A binder for this site on bacterial L-2-amino-thiazoline-4-carboxylic acid hydrolase faced a mixed chemical problem. The surface was mostly helical, with greasy side chains lying among glutamates and lysines, and covering such a patch risks taking water away from the charges around it.

Target sequence: MSIFEKIDKADLKELLIKNWMTHDAMWLYHCVNECGIDKMNTINQAAVKSMASIEIQRIRKLLGIPKDKKIETIEELMAIMETAMEIVKGDFMDFTYSATPEGVLSWKWNKCFAYDGIKSLGLLDDYKCGILIRINSWLDTLGIKYEITPVIDKCIMHTKGRCEGEYRIFL

Starting nanobody: EVQLVESGGGLVQTGGSLRLSCTASGSGPYLIYEGWYRQVPGTQYELVAGISNKGFKLYEDSVKGRFTISRDNAKNTLYLQMNSLKPEDTGMYYCAGLRTFKKNISWGQGTQVTVSS

Predicted structure:
Amino acid sequence: MSIFEKIDKADLKELLIKNWMTHDAMWLYHCVNECGIDKMNTINQAAVKSMASIEIQRIRKLLGIPKDKKIETIEELMAIMETAMEIVKGDFMDFTYSATPEGVLSWKWNKCFAYDGIKSLGLLDDYKCGILIRINSWLDTLGIKYEITPVIDKCIMHTKGRCEGEYRIFL
Amino acid sequence: EVQLVESGGGLVQTGGSLRLSCTASGSGPYLIYEGWYRQVPGTQYELVAGISNKGFKLYEDSVKGRFTISRDNAKNTLYLQMNSLKPEDTGMYYCAGLRTFKKNISWGQGTQVTVSS
């Protein structure tokens, strides 16, 4: 029996996601050392935006959804968004979300890997959020108009003591 | 491993209705996404309808308003109610499911739907 057959697939997914997140953290750390926090924030947000755009297109293709599919309802949007969130979620992440028919997507992060990682590096005061950039890039790539409340710049787990908010979706 | 078995296909006249069923069996994590796909011979699989884990539904534009996807969790069965059928709906219909740790969608063996003029 190969090691691949012995490993629970959920555990393998968890390991790979953790390794990916660690890779990102080490890139951010070395970017700060080489070019400072302001340039790291710019690079990180650009990288996350680019990655997330590719990511949601891969998920759309996996689901067999044509590129020219027009998303006309919150239900259609959430079929894609919920599936994407379930694909990328690891057990070390703790977040909840819900959507109303009126187009309000509420979210709350109870445990954020980026917050924990940046805190351990002592960089929270100047770090700019990359997590919501990923979600914004998914929506942008799907052609969705939205507003986010609160406006996210720095890490609001750090600045506000909790990370929660809403998207208002306009279809 | 999840095993998917389709049923309910057949021959029907234009304007008629069919209800497809897909029963899932086997062990493993819950499916995070399920869908119905169709293939006209010599073509790629096309999504007909999908349903997310929390029940959000998505339809191909040409079937919207005519087809309804649903799931009975107690019976572990996915349904496709197909109304106002047209000849262009003719094809092999497959149910499919995605699990959190699989790269590919798991597929059933298919059920034939034929809509006559």
């Amino acid at each position: 029996m190969s090691i691949f057959e012995k490993i629970d697939k959920a555990d393998l997914k968890e390991l790979l996601i953790k390794n990916w997140m660690t890779h990102d953290a080490m890139w951010l750390y070395h970017c700060v050392n080489e070019c400072g926090i302001d340039k790291m924030n710019t690079i990180n947000q650009a990288a996350v935006k680019s990655m997330a755009s590719i990511e949601i297109q891969r998920i759309r293709k996996l689901l067999g959804i044509p590129k020219d599919k027009k998303i006309e309802t919150i239900e259609e949007l959430m079929a894609i968004m919920e599936t994407a969130m379930e694909i990328v979620k690891g057990d070390f992440m703790d977040f909840t979300y819900s959507a109303t028919p009126e187009g309000v997507l509420s979210w709350k992060w109870n445990k954020c890997f980026a917050y924990d990682g940046i805190k351990s590096l002592g960089l929270l005061d100047d770090y700019k959020c990359g997590i919501l950039i990923r979600i914004n890039s998914w929506l942008d790539t799907l052609g969705i108009k939205y507003e986010i409340t609160p406006v996210i710049d720095k890490c609001i787990m750090h600045t506000k003591g909790r990370c929660e908010g809403e998207y208002r979706i306009f279809l | 491993e999840v095993q998917l078995v389709e049923s309910g296909g057949g021959l029907v006249q234009t304007g008629g209705s069919l209800r497809l069923s897909c029963t899932a069996s086997g062990s493993g994590p819950y499916l995070i996404y399920e869908g119905w796909y169709r293939q006209v011979p010599g073509t790629q699989y096309e999504l007909v309808a999908g349903i997310s884990n929390k029940g959000f539904k998505l339809y191909e534009d040409s079937v919207k308003g005519r087809f309804t996807i649903s799931r009975d969790n107690a019976k572990n069965t996915l349904y496709l109610q197909m109304n106002s059928l047209k000849p262009e709906d003719t094809g092999m219909y497959y149910c499919a499911g995605l699990r959190t740790f699989k790269k590919n969608i798991s597929w059933g063996q298919g059920t034939q739907v034929t809509v006559s003029s």

All structures and binding effects described here were inferred by computation, not observed in experiments. Residues are numbered sequentially along each chain, without an antibody numbering scheme, and every edit was made to the nanobody.

The first step was S52->G + G55->K + K103->T. In CDR2, S52 lay against target A79 and hydrogen-bonded to E82, while G55 grazed E75 and E82. K103, in CDR3, brushed target L62. The edits were predicted to weaken binding greatly, and the starting design stayed. No reliable bound arrangement emerged, perhaps because the serine's hydrogen bond was lost or the loop needed glycine at 55.

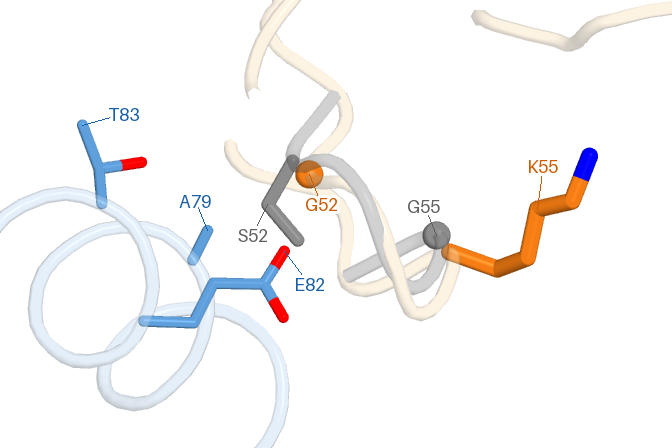
S52->G and G55->K beside target A79, E82 and T83, with old side chains gray, new ones orange and target residues blue. Each close-up shows one of several predicted models, with close polar atoms joined by dashes; the discussion ignores those that don't recur across predictions.

Next came Y33->W + K54->R. Y33, in CDR1, rested on target L63 and T83, and K54, in CDR2, met target E82 through packing and a backbone hydrogen bond. The modelled interaction got much stronger, making this the best design so far. W33 additionally reached A79, while R54 added a salt bridge to E82, leaned on target Y97 and hydrogen-bonded to its backbone. Both the broader ring and arginine's extra hydrogen-bond donors may have helped.

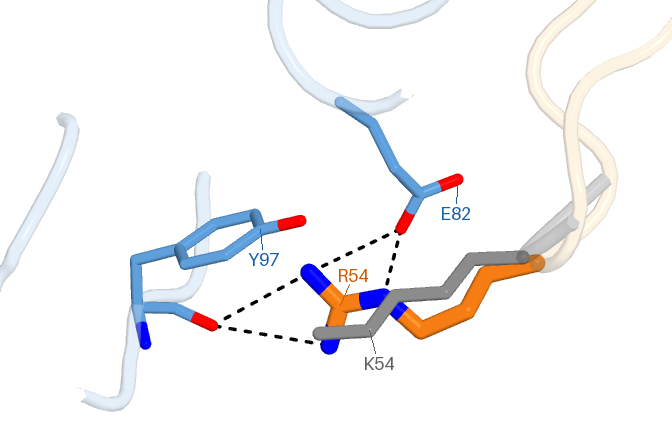
K54->R with target E82 and Y97.

S52->N + R54->P replaced the serine facing target A79 and E82 and the arginine spanning E82 and Y97. The pair was predicted to be severely damaging and was dropped. The variant could not be placed with confidence. Proline was a plausible culprit, since it has no charge or backbone NH and restricts loop shape.

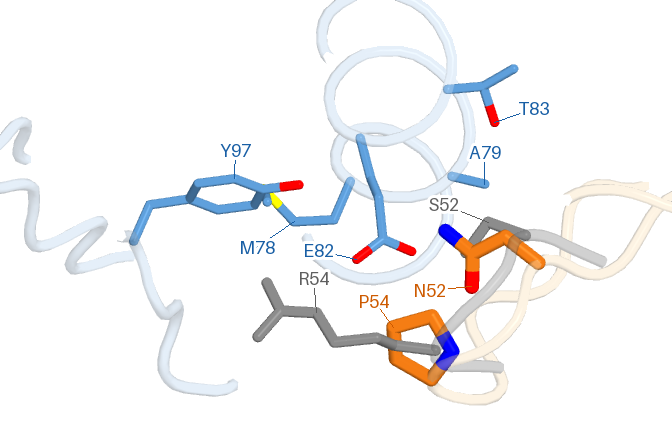
S52->N and R54->P laid onto the earlier pose, with target M78, A79, E82, T83 and Y97.

Also in CDR2, N53->R + F56->Y changed an asparagine that hardly reached target E82 and a ring lying across E75, M78, A79 and E82. This was predicted to improve binding, and both edits were kept. R53 formed a salt bridge with target E86, and Y56 covered the same helical patch as before. Either the added charge or the more polar ring could have contributed.

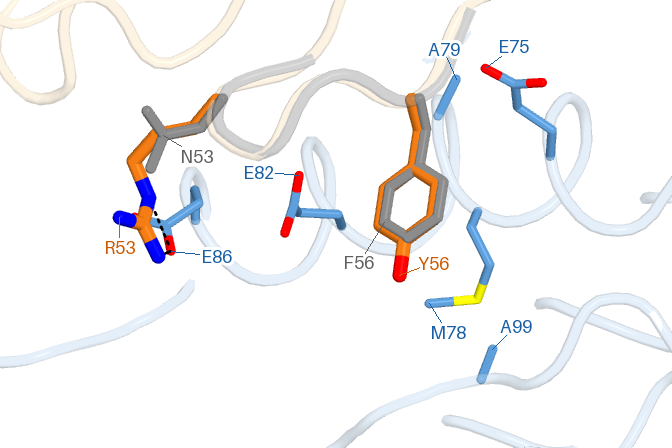
N53->R and F56->Y with target E75, M78, A79, E82, E86 and A99.

R53->L + L58->H + Y59->K altered that bridge to E86, a CDR2 leucine nestled among target I65, K69 and E76, and a tyrosine whose backbone bonded to K69. The modelled interaction became far weaker, so none was kept. With no dependable structure, the cause was uncertain, though polar histidine may have suited the leucine's niche poorly.

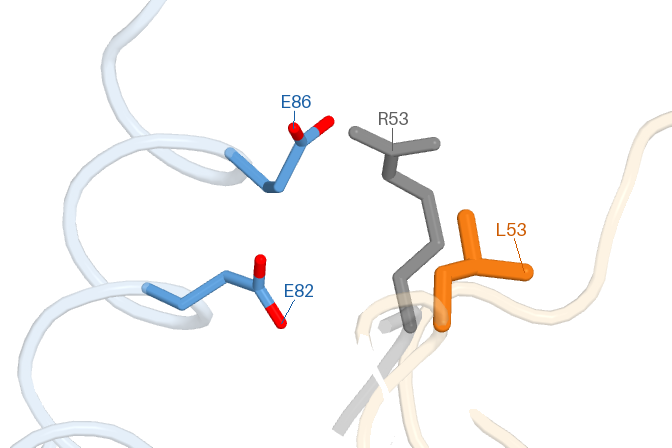
R53->L laid onto the earlier pose, with target E82 and E86.

The following step, K57->R + L58->M, involved the same leucine and its neighbour, whose backbone bonded to target E75. It was predicted to be tolerated, with no clear gain, and was not adopted. R57 added a salt bridge to E75, and M58 kept the leucine's partners while touching target I80. Methionine apparently filled the same role, and the bridge may have barely repaid the cost of displacing water.

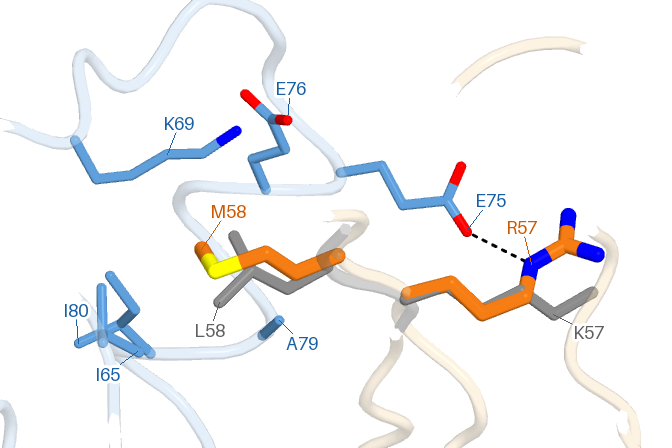
K57->R and L58->M with target I65, K69, E75, E76, A79 and I80.

Y30->F + R53->V + F101->M spanned all three CDRs. Y30 had no lasting contact, R53 paired with target E86, and F101 touched target A10. Predicted binding was essentially unchanged, and the best design so far stood. F30 stayed free, V53 settled against E82, and M101 still met A10. The bridge from position 53 therefore seemed dispensable, unless the other edits offset its loss.

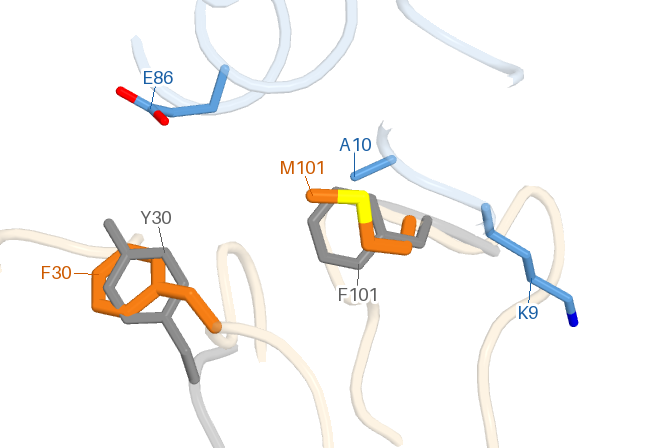
Y30->F and F101->M with target K9, A10 and E86.

I32->R + R54->W exchanged a CDR1 isoleucine lying on target E86 and I87, along with the arginine holding E82 and Y97. This was predicted to impair binding sharply and was discarded. No trustworthy complex was obtained. Losing isoleucine's nonpolar fit or arginine's polar bonds could each have been responsible.

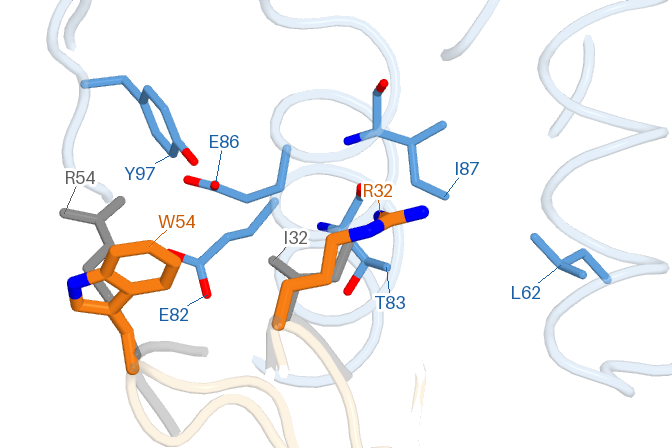
I32->R and R54->W laid onto the earlier pose, with target L62, E82, T83, E86, I87 and Y97.

In W33->L + L58->F, the outgoing tryptophan covered target L63, A79 and T83, and the outgoing leucine met I65, K69 and E76. The swap was predicted to diminish binding greatly and was set aside. It gave no convincing docked structure. All these side chains are hydrophobic, which suggested that size and shape mattered at one or both positions.

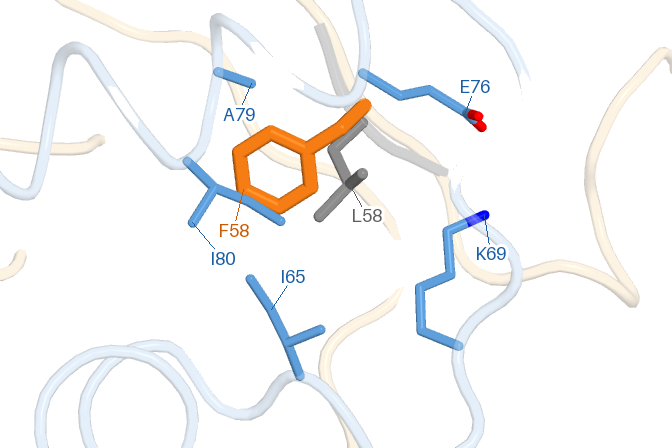
L58->F laid onto the earlier pose, with target I65, K69, E76, A79 and I80.

W33->F + R54->K + K57->T revisited that tryptophan, the arginine on target E82 and Y97, and the lysine bonded through its backbone to E75. The modelled interaction got weaker, and the edits were not retained. F33 fell short of target A79, K54 kept its hydrogen bonds but lacked the salt bridge, and T57 only skimmed the helix. These losses may have added up.

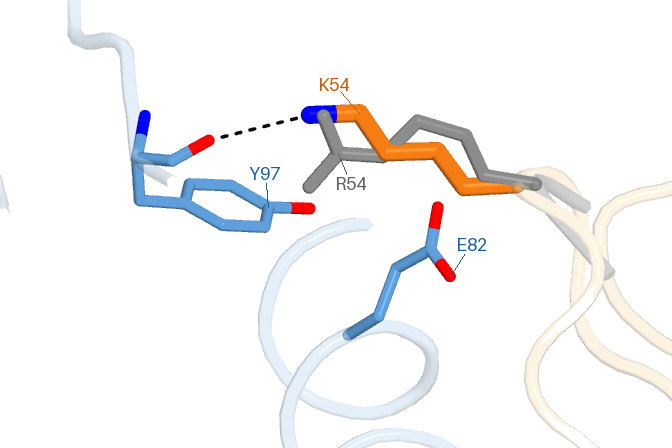
R54->K with target E82 and Y97.

W33->F + R53->K again replaced the ring over target L63, A79 and T83, this time with the arginine bridging to E86. It was predicted to be tolerated but no better, so the design stayed as it was. F33 again missed A79, while K53 preserved the bridge and made a backbone hydrogen bond to E82. The previous step's setback thus more likely came from position 54 or 57.

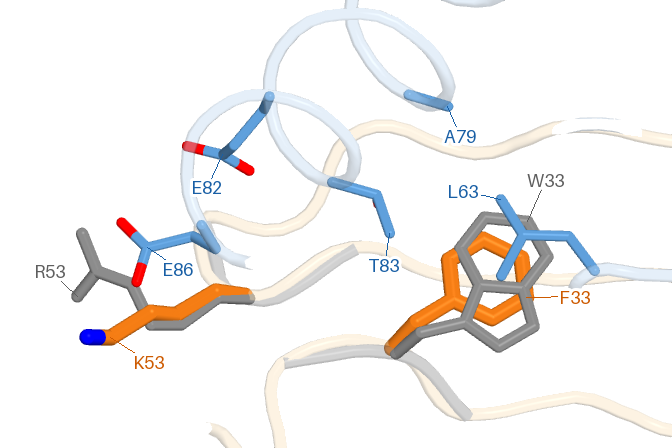
W33->F and R53->K with target L63, A79, E82, T83 and E86.

I32->L + W33->Y + L58->G changed the CDR1 pair covering target L63, A79, T83, E86 and I87, plus the leucine beside I65, K69 and E76. The combination was predicted to be highly damaging and was abandoned. Its binding geometry was unresolved. Tyrosine at 33 had supported a complex at the start, so suspicion fell more on the missing side chain at 58 or the altered branching at 32.

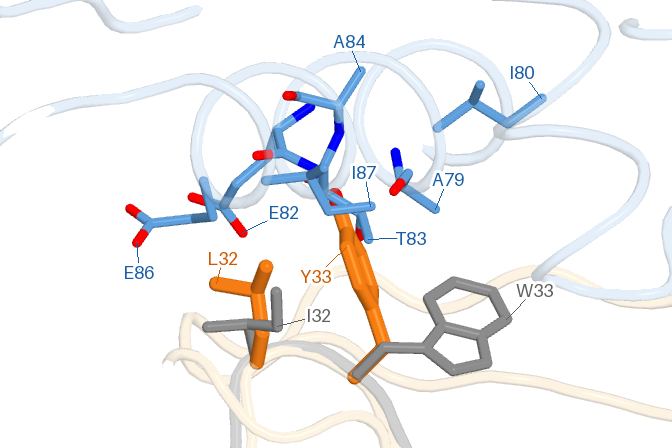
I32->L and W33->Y laid onto the earlier pose, with target A79, I80, E82, T83, A84, E86 and I87.

Y30->N + K102->E + K103->S concerned CDR1 and CDR3 residues with no persistent hold on the target. The edits were predicted to be advantageous and were carried forward. Only S103 made even a glancing contact, with target L62, so the contacts did not explain the gain. A less positive CDR3 may have sat more comfortably near target K9 and K13.

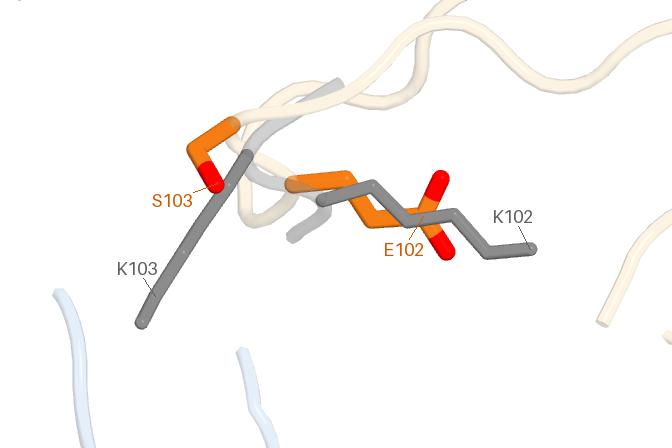
K102->E and K103->S, with no target residue close enough to draw.

Then S52->N + F101->K replaced the serine at target A79 and E82 and a ring now resting on K9, A10 and K13. Predicted binding held about level, and neither edit was taken up. N52 hydrogen-bonded to E82 and the backbone of target M78, and K101 kept A10 and formed a salt bridge to target D91. Binder R53 and R54 lost their backbone bonds to E82, however, possibly cancelling those gains.

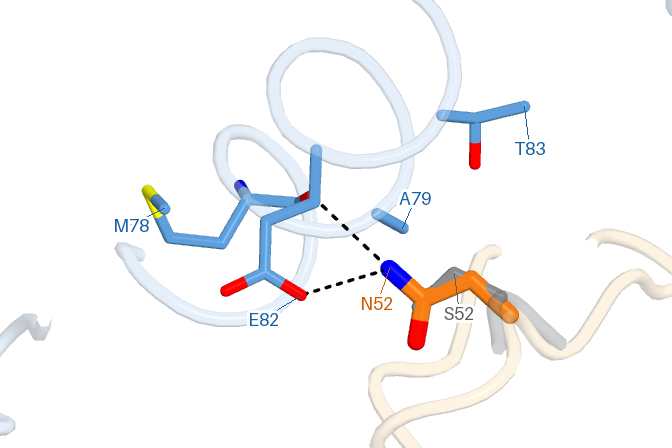
S52->N with target M78, A79, E82 and T83.

S52->R + R54->Y + Y59->K changed the same serine, the arginine on target E82 and Y97, and the tyrosine backbone-bonded to K69. This was predicted to weaken binding drastically and was rejected. No credible placement was found. Arginine may have been too bulky at 52, and tyrosine at 54 could not supply a positive charge.

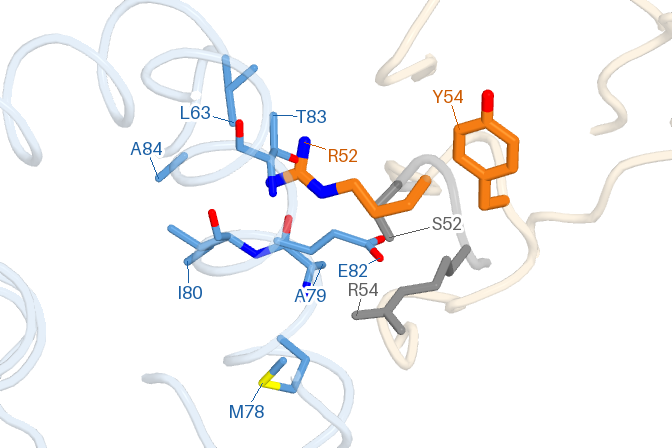
S52->R and R54->Y laid onto the earlier pose, with target L63, M78, A79, I80, E82, T83 and A84.

In CDR3, T100->K + I105->L replaced a threonine whose backbone bonded to target K13 and an isoleucine resting on L62. The pair was predicted to boost binding and was kept. K100 reached target E86 with a salt bridge and a hydrogen bond to its backbone, which probably outweighed its closeness to positive K13 and the fainter contact of L105 with L62.

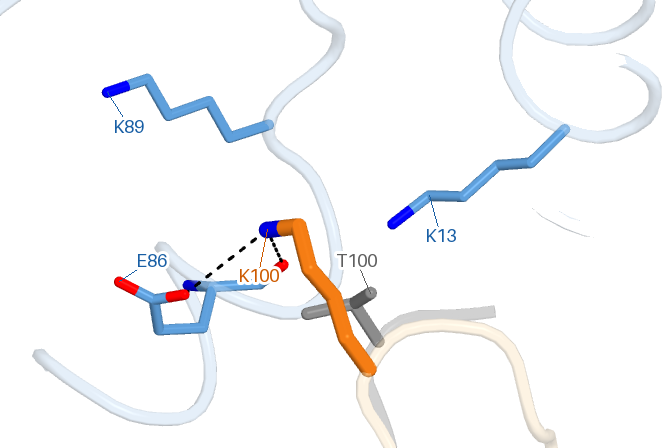
T100->K with target K13, E86 and K89.

The best design overall carried Y30->N + Y33->W + N53->R + K54->R + F56->Y + T100->K + K102->E + K103->S + I105->L. Its interface was confidently modelled, and its predicted binding was far better than the starting design's.

Final sequence: EVQLVESGGGLVQTGGSLRLSCTASGSGPNLIWEGWYRQVPGTQYELVAGISRRGYKLYEDSVKGRFTISRDNAKNTLYLQMNSLKPEDTGMYYCAGLRKFESNLSWGQGTQVTVSS

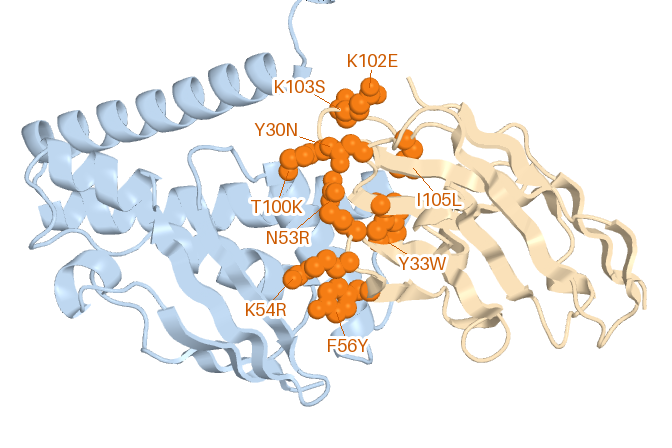
The whole final complex, with the target pale blue, the binder pale orange and side chains that differ from the start as orange spheres.

For this target, the predictions favored a fitted hydrophobic centre bordered by complementary charges. On the binder, that meant isoleucine at 32, aromatic rings at 33 (tryptophan or phenylalanine) and 56, and leucine or methionine at 58. Target E82 was best served by a small polar residue at 52 and arginine at 54. Target E86 paired with lysine at 100 and a seemingly optional positive charge at 53, while binder E102 ended up paired with target K9. Framework Y37, L47, D61 and K64 also contacted the target but were never varied.

The combinations to avoid put proline or an aromatic at 54, glycine or arginine at 52, a ring or glycine at 58, or a replacement for I32, although none of these edits was tested alone. An extra salt bridge did not by itself guarantee better predicted binding.